# Shaping a minibinder against an anti-sigma factor antagonist

Our target was an anti-sigma factor antagonist from the Bacteroidota/Chlorobiota group, or possibly one domain of it. Its site was a mostly helical surface that mixed hydrophobic side chains with polar and charged ones.

Target sequence: MHNPSVMSFSVEPLNAETVVIRVGKALDFRNAAEFKAICQEQVQNGVRNFILDFSETGILDSTGLGAIFSLYRQVSPRNGQVVFASVSRPVQVVVQLTRTYKVFRQFPTVEAAQEALQQT

The starting binder, 92 residues long: SNEEDEEEEEEIKELLKEMDEKIKELEKYMKELRELVSPETTIWIQSAQLFIDLYEELVDDGGLDKEILKVLLETIKDQVSEMKKAIEKAKQ

The predicted pose of the binder on its target:
Amino acid sequence: MHNPSVMSFSVEPLNAETVVIRVGKALDFRNAAEFKAICQEQVQNGVRNFILDFSETGILDSTGLGAIFSLYRQVSPRNGQVVFASVSRPVQVVVQLTRTYKVFRQFPTVEAAQEALQQT
Amino acid sequence: SNEEDEEEEEEIKELLKEMDEKIKELEKYMKELRELVSPETTIWIQSAQLFIDLYEELVDDGGLDKEILKVLLETIKDQVSEMKKAIEKAKQ
Repeated sequence: MHNPSVMSFSVEPLNAETVVIRVGKALDFRNAAEFKAICQEQVQNGVRNFILDFSETGILDSTGLGAIFSLYRQVSPRNGQVVFASVSRPVQVVVQLTRTYKVFRQFPTVEAAQEALQQT
Repeated sequence: SNEEDEEEEEEIKELLKEMDEKIKELEKYMKELRELVSPETTIWIQSAQLFIDLYEELVDDGGLDKEILKVLLETIKDQVSEMKKAIEKAKQ
């Protein structure tokens, strides 16, 4: 069992099909595999909509982005969505540089994302 | 089904070929920007390298579906266009 301060991911269920993943301080090569495993468990439990909360996140690299794309690929066939909420400035730079905003909608808050996803 | 699968596989092969061609073009412009050596050109080089690293990660993950490939292709086309403009601006 990992130390919570080192792991930094948390899962907050909103309903049977939607969860919030609080990303924490980083999503990068050091922890992308853990992120994938957590999300895969949620998908296996029937979750298809993921709100990624980046409010505390200071680091996102290509490996972390790759993990997010892997999640997108898993849920897209089920009409599921992966969206970003509360995107921090460091993460926004990465999203802008890679143009990944074309794939992942962004919302200013988790609440805004939740409201948008309820309108399936 | 078999015809649908074969058509999708061929389309994916064509998209991957176009991506490889755009990657080469992006690398060419990265080299040109490095030769110009300015603070403004560094951000475009970093952007291009980050995109290449992401693409390689997605390829290594066991495949890209058609929808993701189309988005990445649009993205790299935008990056090539912006780098070309940055090169032109830096030479002024």

The binder's second helix lay across the target's L65, F69, V94 and L97, while its third reached the target's Y72, R99 and V103. Every structure and outcome here was computed, so take the effects on binding as plausible guesses rather than measurements. Each step made replacements in the best binder so far, the incumbent, and was compared with it.

## The rim of the site

We began with S47→H + E67→H. S47, in helix 2, had touched the target's L97 and hydrogen-bonded to its backbone; E67, in helix 3, had no steady partner. The pair was predicted to bind better and became the incumbent. H47 kept the contact without the bond, H67 grazed the target's Y72, K102 and V103, and binder T75 gained a bond to the backbone of target T98. Neither replacement could be credited alone.

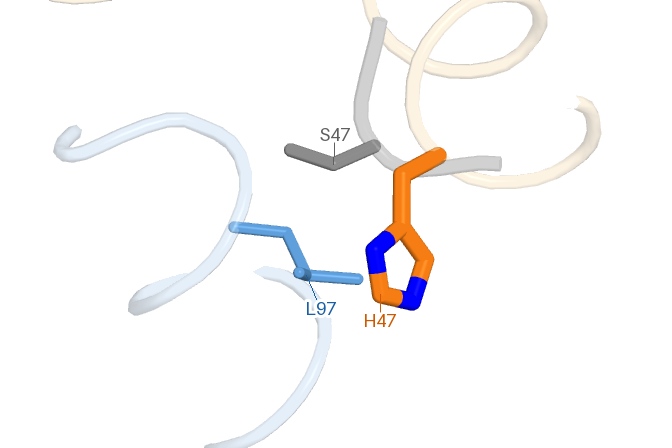
S47→H beside target L97, with the old side chain in gray, the new one in orange and the target in blue. Dashes in these pictures mark polar contacts in a single prediction; the text follows the consensus of the predictions, so the two can differ.

Next came I12→V + E57→I + E74→Q. I12 had no lasting target contact, E57 hydrogen-bonded to target T63, and E74 formed a salt bridge with target K102. The prediction was essentially unchanged, and the incumbent stayed. Both polar links disappeared, while I57 rested against the target's S62 and T63, perhaps in compensation.

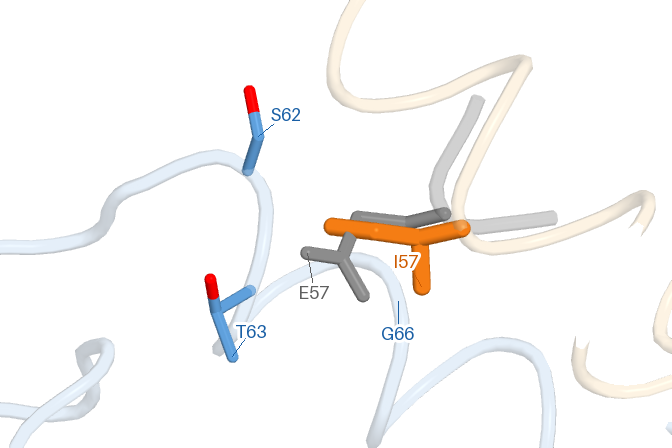
E57→I with target S62, T63 and G66.

Then E57→I was tried alone, again replacing the partner of target T63. It too came out level and was dropped. Isoleucine met the target's S62 and T63 as before, suggesting that nonpolar contact served about as well as a hydrogen bond here.

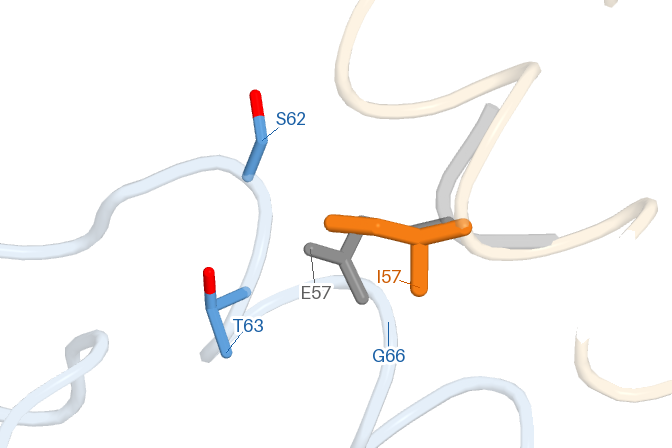
E57→I as a single replacement, near target S62, T63 and G66.

I68→W enlarged a helix 3 residue that lay against the target's F69 and Y72. This design was predicted to bind worse and was set aside. Tryptophan kept those neighbors and reached target R73, but binder V71 lost target K102, and binder T75 lost its bond to the target backbone. The bulky ring may have nudged the helix out of position.

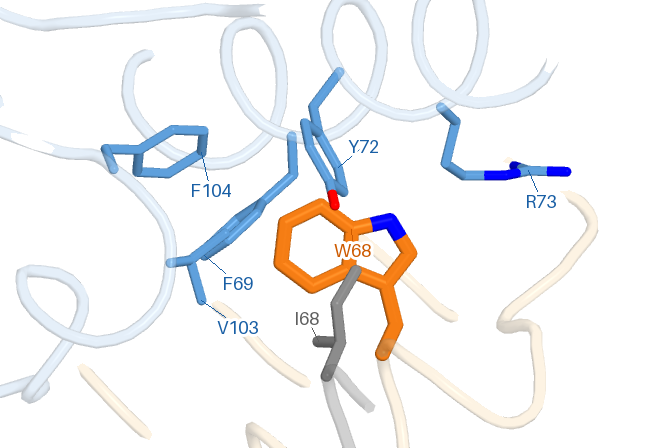
I68→W among target F69, Y72, R73 and V103.

In D61→Q + Q79→I, the binder's D61 had been salt-bridged to target K36, and Q79 had only brushed target L97. The computed effect was neutral, leaving the incumbent in place. Q61 hydrogen-bonded to the same lysine, plausibly standing in for the bridge, and I79 made no steady contact.

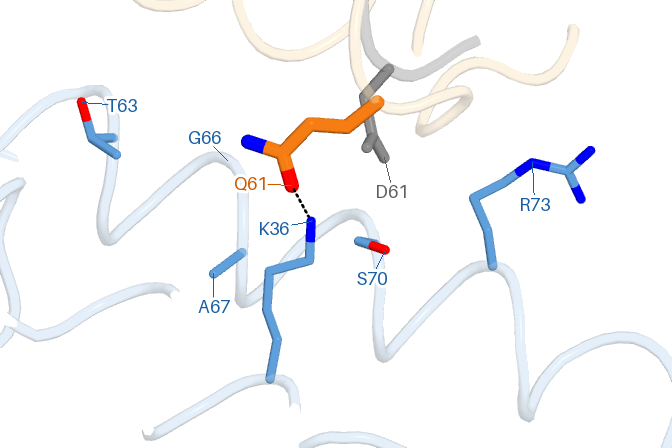
Binder D61→Q with target K36, T63, S70 and R73.

## Helix 3 and the loop before it

T75→A shortened a side chain that touched the target's T98 and R99 and bonded to the backbone of the former. It came out far ahead in the prediction and was carried forward. Alanine kept both neighbors without the bond, and over in helix 2, binder F51 now met the target's L97 and T98. The smaller residue probably let the surfaces settle together, outweighing a hydrogen bond.

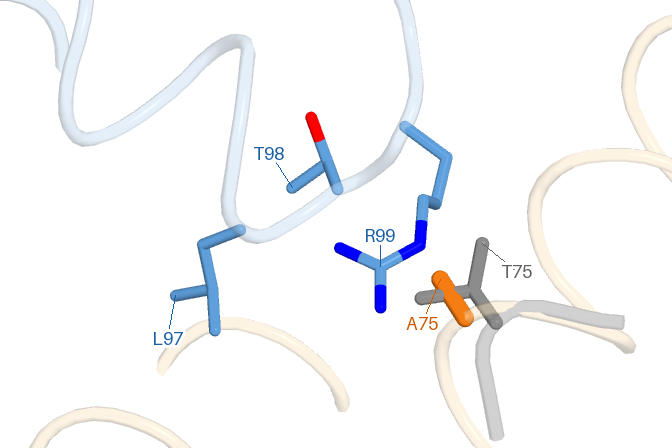
T75→A facing target L97, T98 and R99.

The following step was I45→L + G63→L + D65→N. I45 had no regular partner; in the loop, the G63 backbone bonded to target R73, and D65 leaned on target Y72 and R73. Predicted binding hardly moved, so nothing was kept. L63 retained the bond and added contact with target S70 and R73, N65 only skimmed that arginine, and L45 stayed unengaged. Gains and losses may have cancelled.

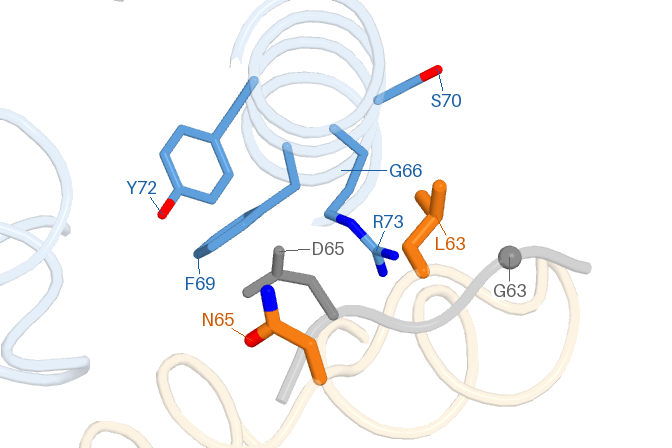
G63→L + D65→N near target S70, Y72 and R73.

V71→S put a hydroxyl where valine had nestled among the target's R99, K102 and V103. It was computed to be strongly unfavorable and was discarded. Serine bonded to the backbone of target R99, but valine's packing vanished, and binder H67 lost its hold on target K102 and V103. This spot apparently needed nonpolar bulk, which a new hydrogen bond could not replace.

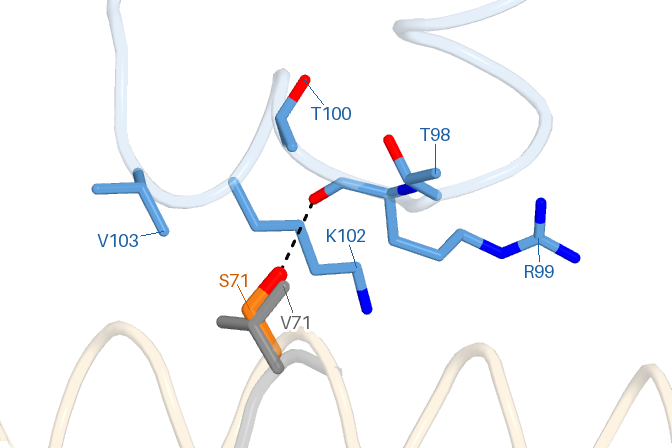
V71→S amid target R99, T100, K102 and V103.

## Helix 2 and its neighbors

Then came L50→F + E57→I + E74→Q. L50 had touched the target's V94 and L97, E57 still bonded to target T63, and E74 by now had no steady partner. The trio came out ahead in the prediction and became the incumbent. F50 kept leucine's neighbors and spread to the target's D61, S62, L65 and T98; I57 met target S62 and T63, and Q74 met target R99. Fuller packing by the ring was a tempting explanation, since the other two replacements had appeared in neutral steps. But those steps used an older incumbent, and F50 was never tried alone.

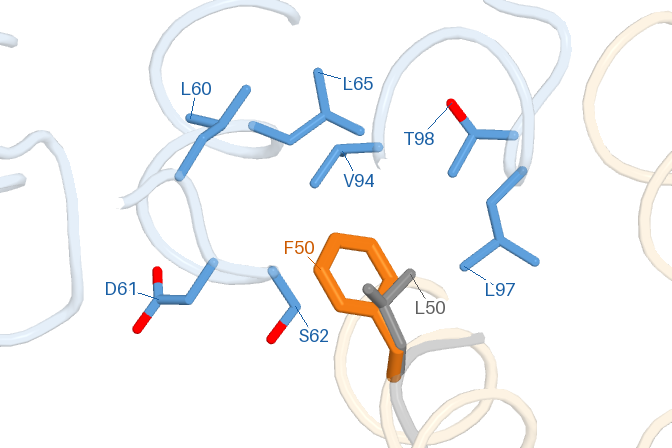
L50→F with target D61, S62, L65, V94, L97 and T98.

G63→L + A86→K replaced the glycine bonded to target R73 and an alanine with no stable target contact. The prediction was a draw, and the incumbent remained. L63 lay against target S70 and R73, while the backbone bond passed to binder G62 and binder D61 lost its bridge to that arginine. K86 found no partner. It looked like an even trade.

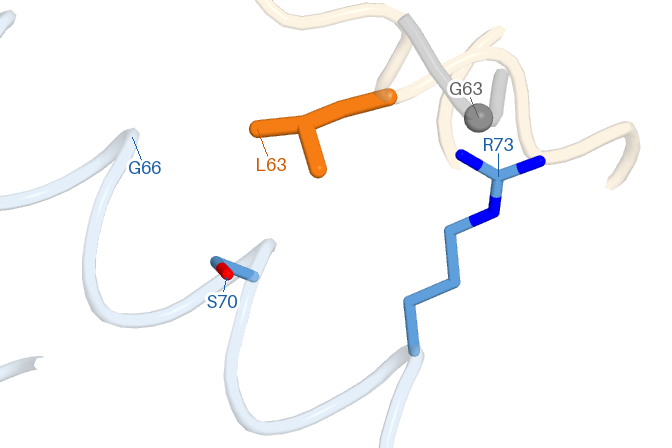
G63→L near target G66, S70 and R73, with the old binder laid onto the new pose.

In F51→K + L64→Q + D65→E, F51 had covered the target's L97 and T98, L64 had grazed target R73, and D65 had rested on target Y72 and R73. The variant came out behind in the prediction and was dropped. K51 touched target L97 and bonded to its backbone but lost target T98; Q64 had no steady contact, and E65 only faint ones. Lost packing was a likely cost, though the blame could not be divided.

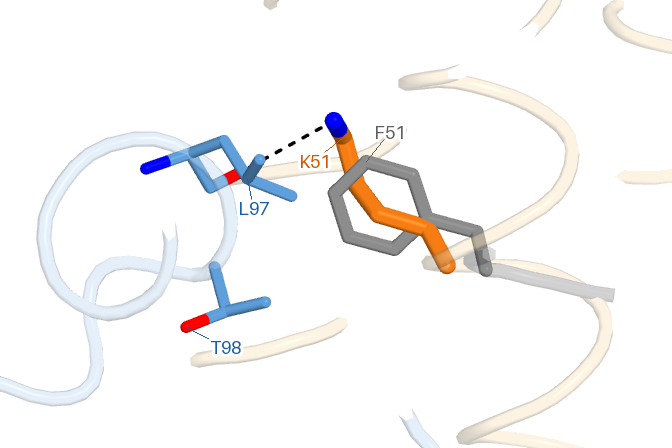
F51→K beside target L97 and T98.

## Along the target's basic residues

Next was G62→Y + V71→D + D78→W. G62 had no consistent contact, V71 sat against target R99, K102 and V103, and D78 was salt-bridged to target R99. This design was predicted to bind far worse and was rejected. Y62 reached target R73, W78 merely brushed target R99, and D71 formed a salt bridge with target K102 while losing valine's other neighbors. Partly burying a carboxylate is costly, which would fit the serine result at 71, but the other replacements may have contributed.

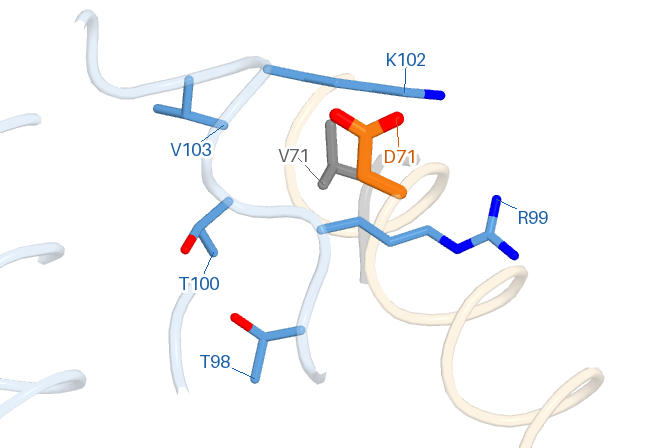
V71→D amid target R99, T100, K102 and V103.

D53→N + G63→L changed an aspartate in glancing contact with target S62 and, again, the glycine bonded to target R73. It was computed to make little difference and was not kept. N53 remained marginal, L63 touched target S70, and binder G62 took over the backbone bond. The loop seemed to accommodate leucine without profiting from it.

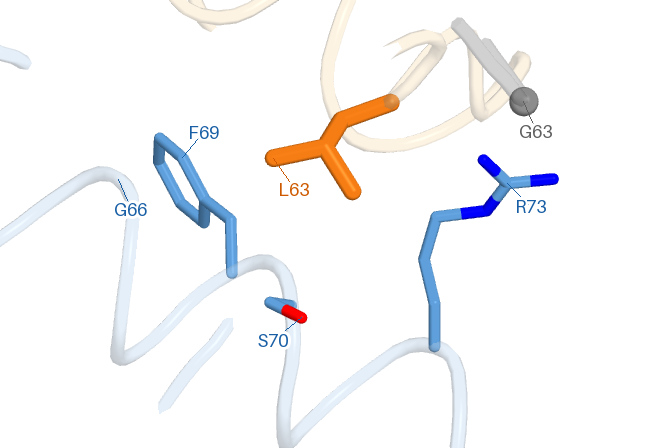
G63→L near target F69, S70 and R73, with the old binder superimposed on the new pose.

## The aromatic pair and the outer surface

F50→Y + F51→L + D61→S followed. F50 had spanned the patch around target S62, L65 and V94, F51 had touched target L97 and T98, and binder D61 had bridged to target K36 and R73. The variant came out even in the prediction, so the incumbent held. Y50 bonded to the backbones of target L60, D61 and S62 but lost target L65; L51 kept its predecessor's neighbors, and S61 gave up both bridges. The new bonds may have offset those losses.

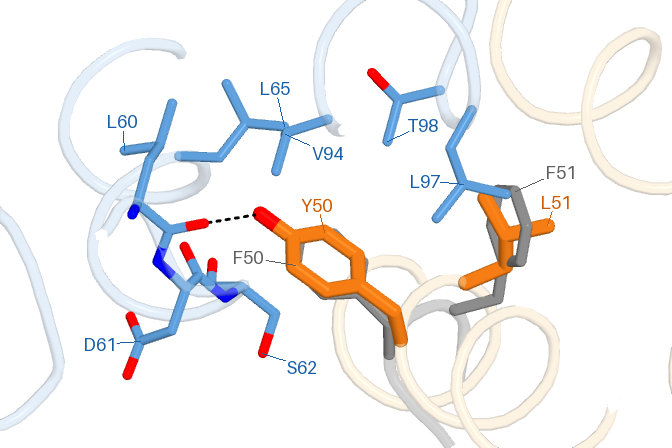
F50→Y + F51→L with target L60, D61, S62, L65, L97 and T98.

E27→K reversed a charge in helix 1, at a position with no steady target contact. Predicted binding stayed about the same, and so the incumbent was retained. Lysine was presumably too distant from the target to matter.

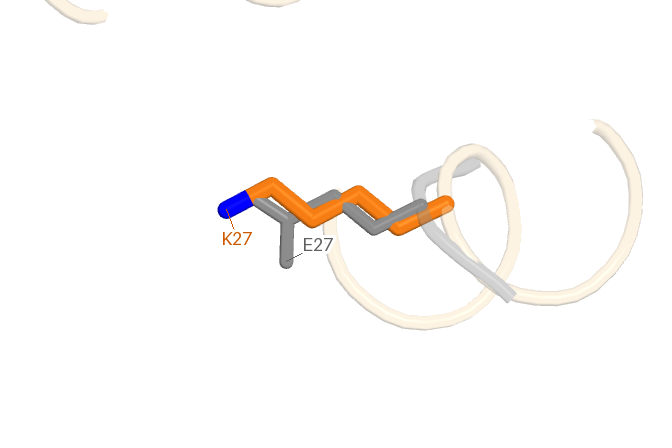
E27→K, with no target residue near enough to draw.

E21→A + K70→E altered residues in helices 1 and 3, neither with a lasting partner on the target. The pair was computed to be neutral and was left out. Neither new side chain engaged the target; binder L54 lost touch with target L65, for no reason evident in the contacts.

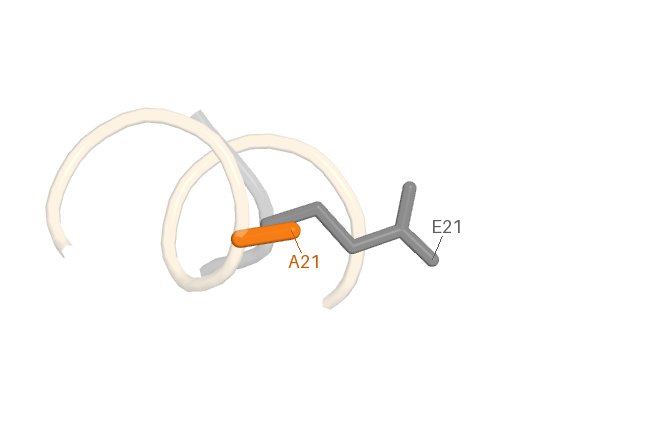
E21→A, with no target residue within drawing range.

## What this target wanted

The best design overall carried S47→H + L50→F + E57→I + E67→H + E74→Q + T75→A, and it was predicted to bind far better than the start.

Its sequence: SNEEDEEEEEEIKELLKEMDEKIKELEKYMKELRELVSPETTIWIQHAQFFIDLYEILVDDGGLDKHILKVLLQAIKDQVSEMKKAIEKAKQ

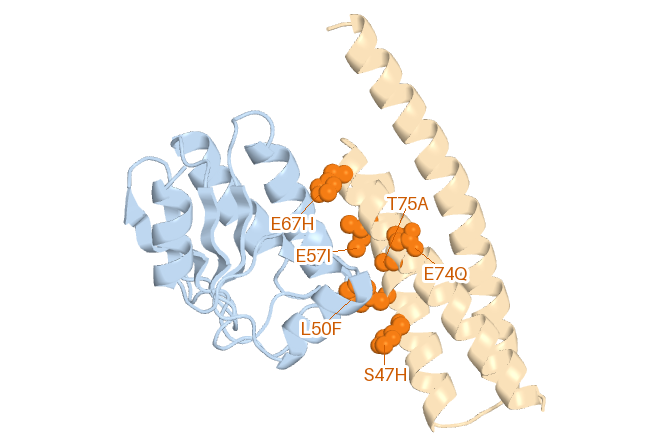
The final complex, with the target pale blue, the binder pale orange and the side chains that differ from the start as orange spheres.

The predictions favored a largely nonpolar face built from two binder helices. In helix 2, that meant large hydrophobic residues at 50 and 51 against the target's L97 and T98, with binder L54 and L58, never varied, covering target F69. In helix 3, the clearest preferences were for a small alanine at 75, a nonpolar valine at 71, and isoleucine over tryptophan at 68. Histidines at binder positions 47 and 67 were favored as a pair.

Around that face, the binder's D61 and D78 paired with basic target residues, although its positions 57, 61 and 63 tolerated other chemistry. The predictions argued against a polar or charged side chain at 71, excess bulk at 68 or 75 and, less certainly, lysine at 51. Giving up nonpolar packing at the center for a new polar bond alone was not computed to pay.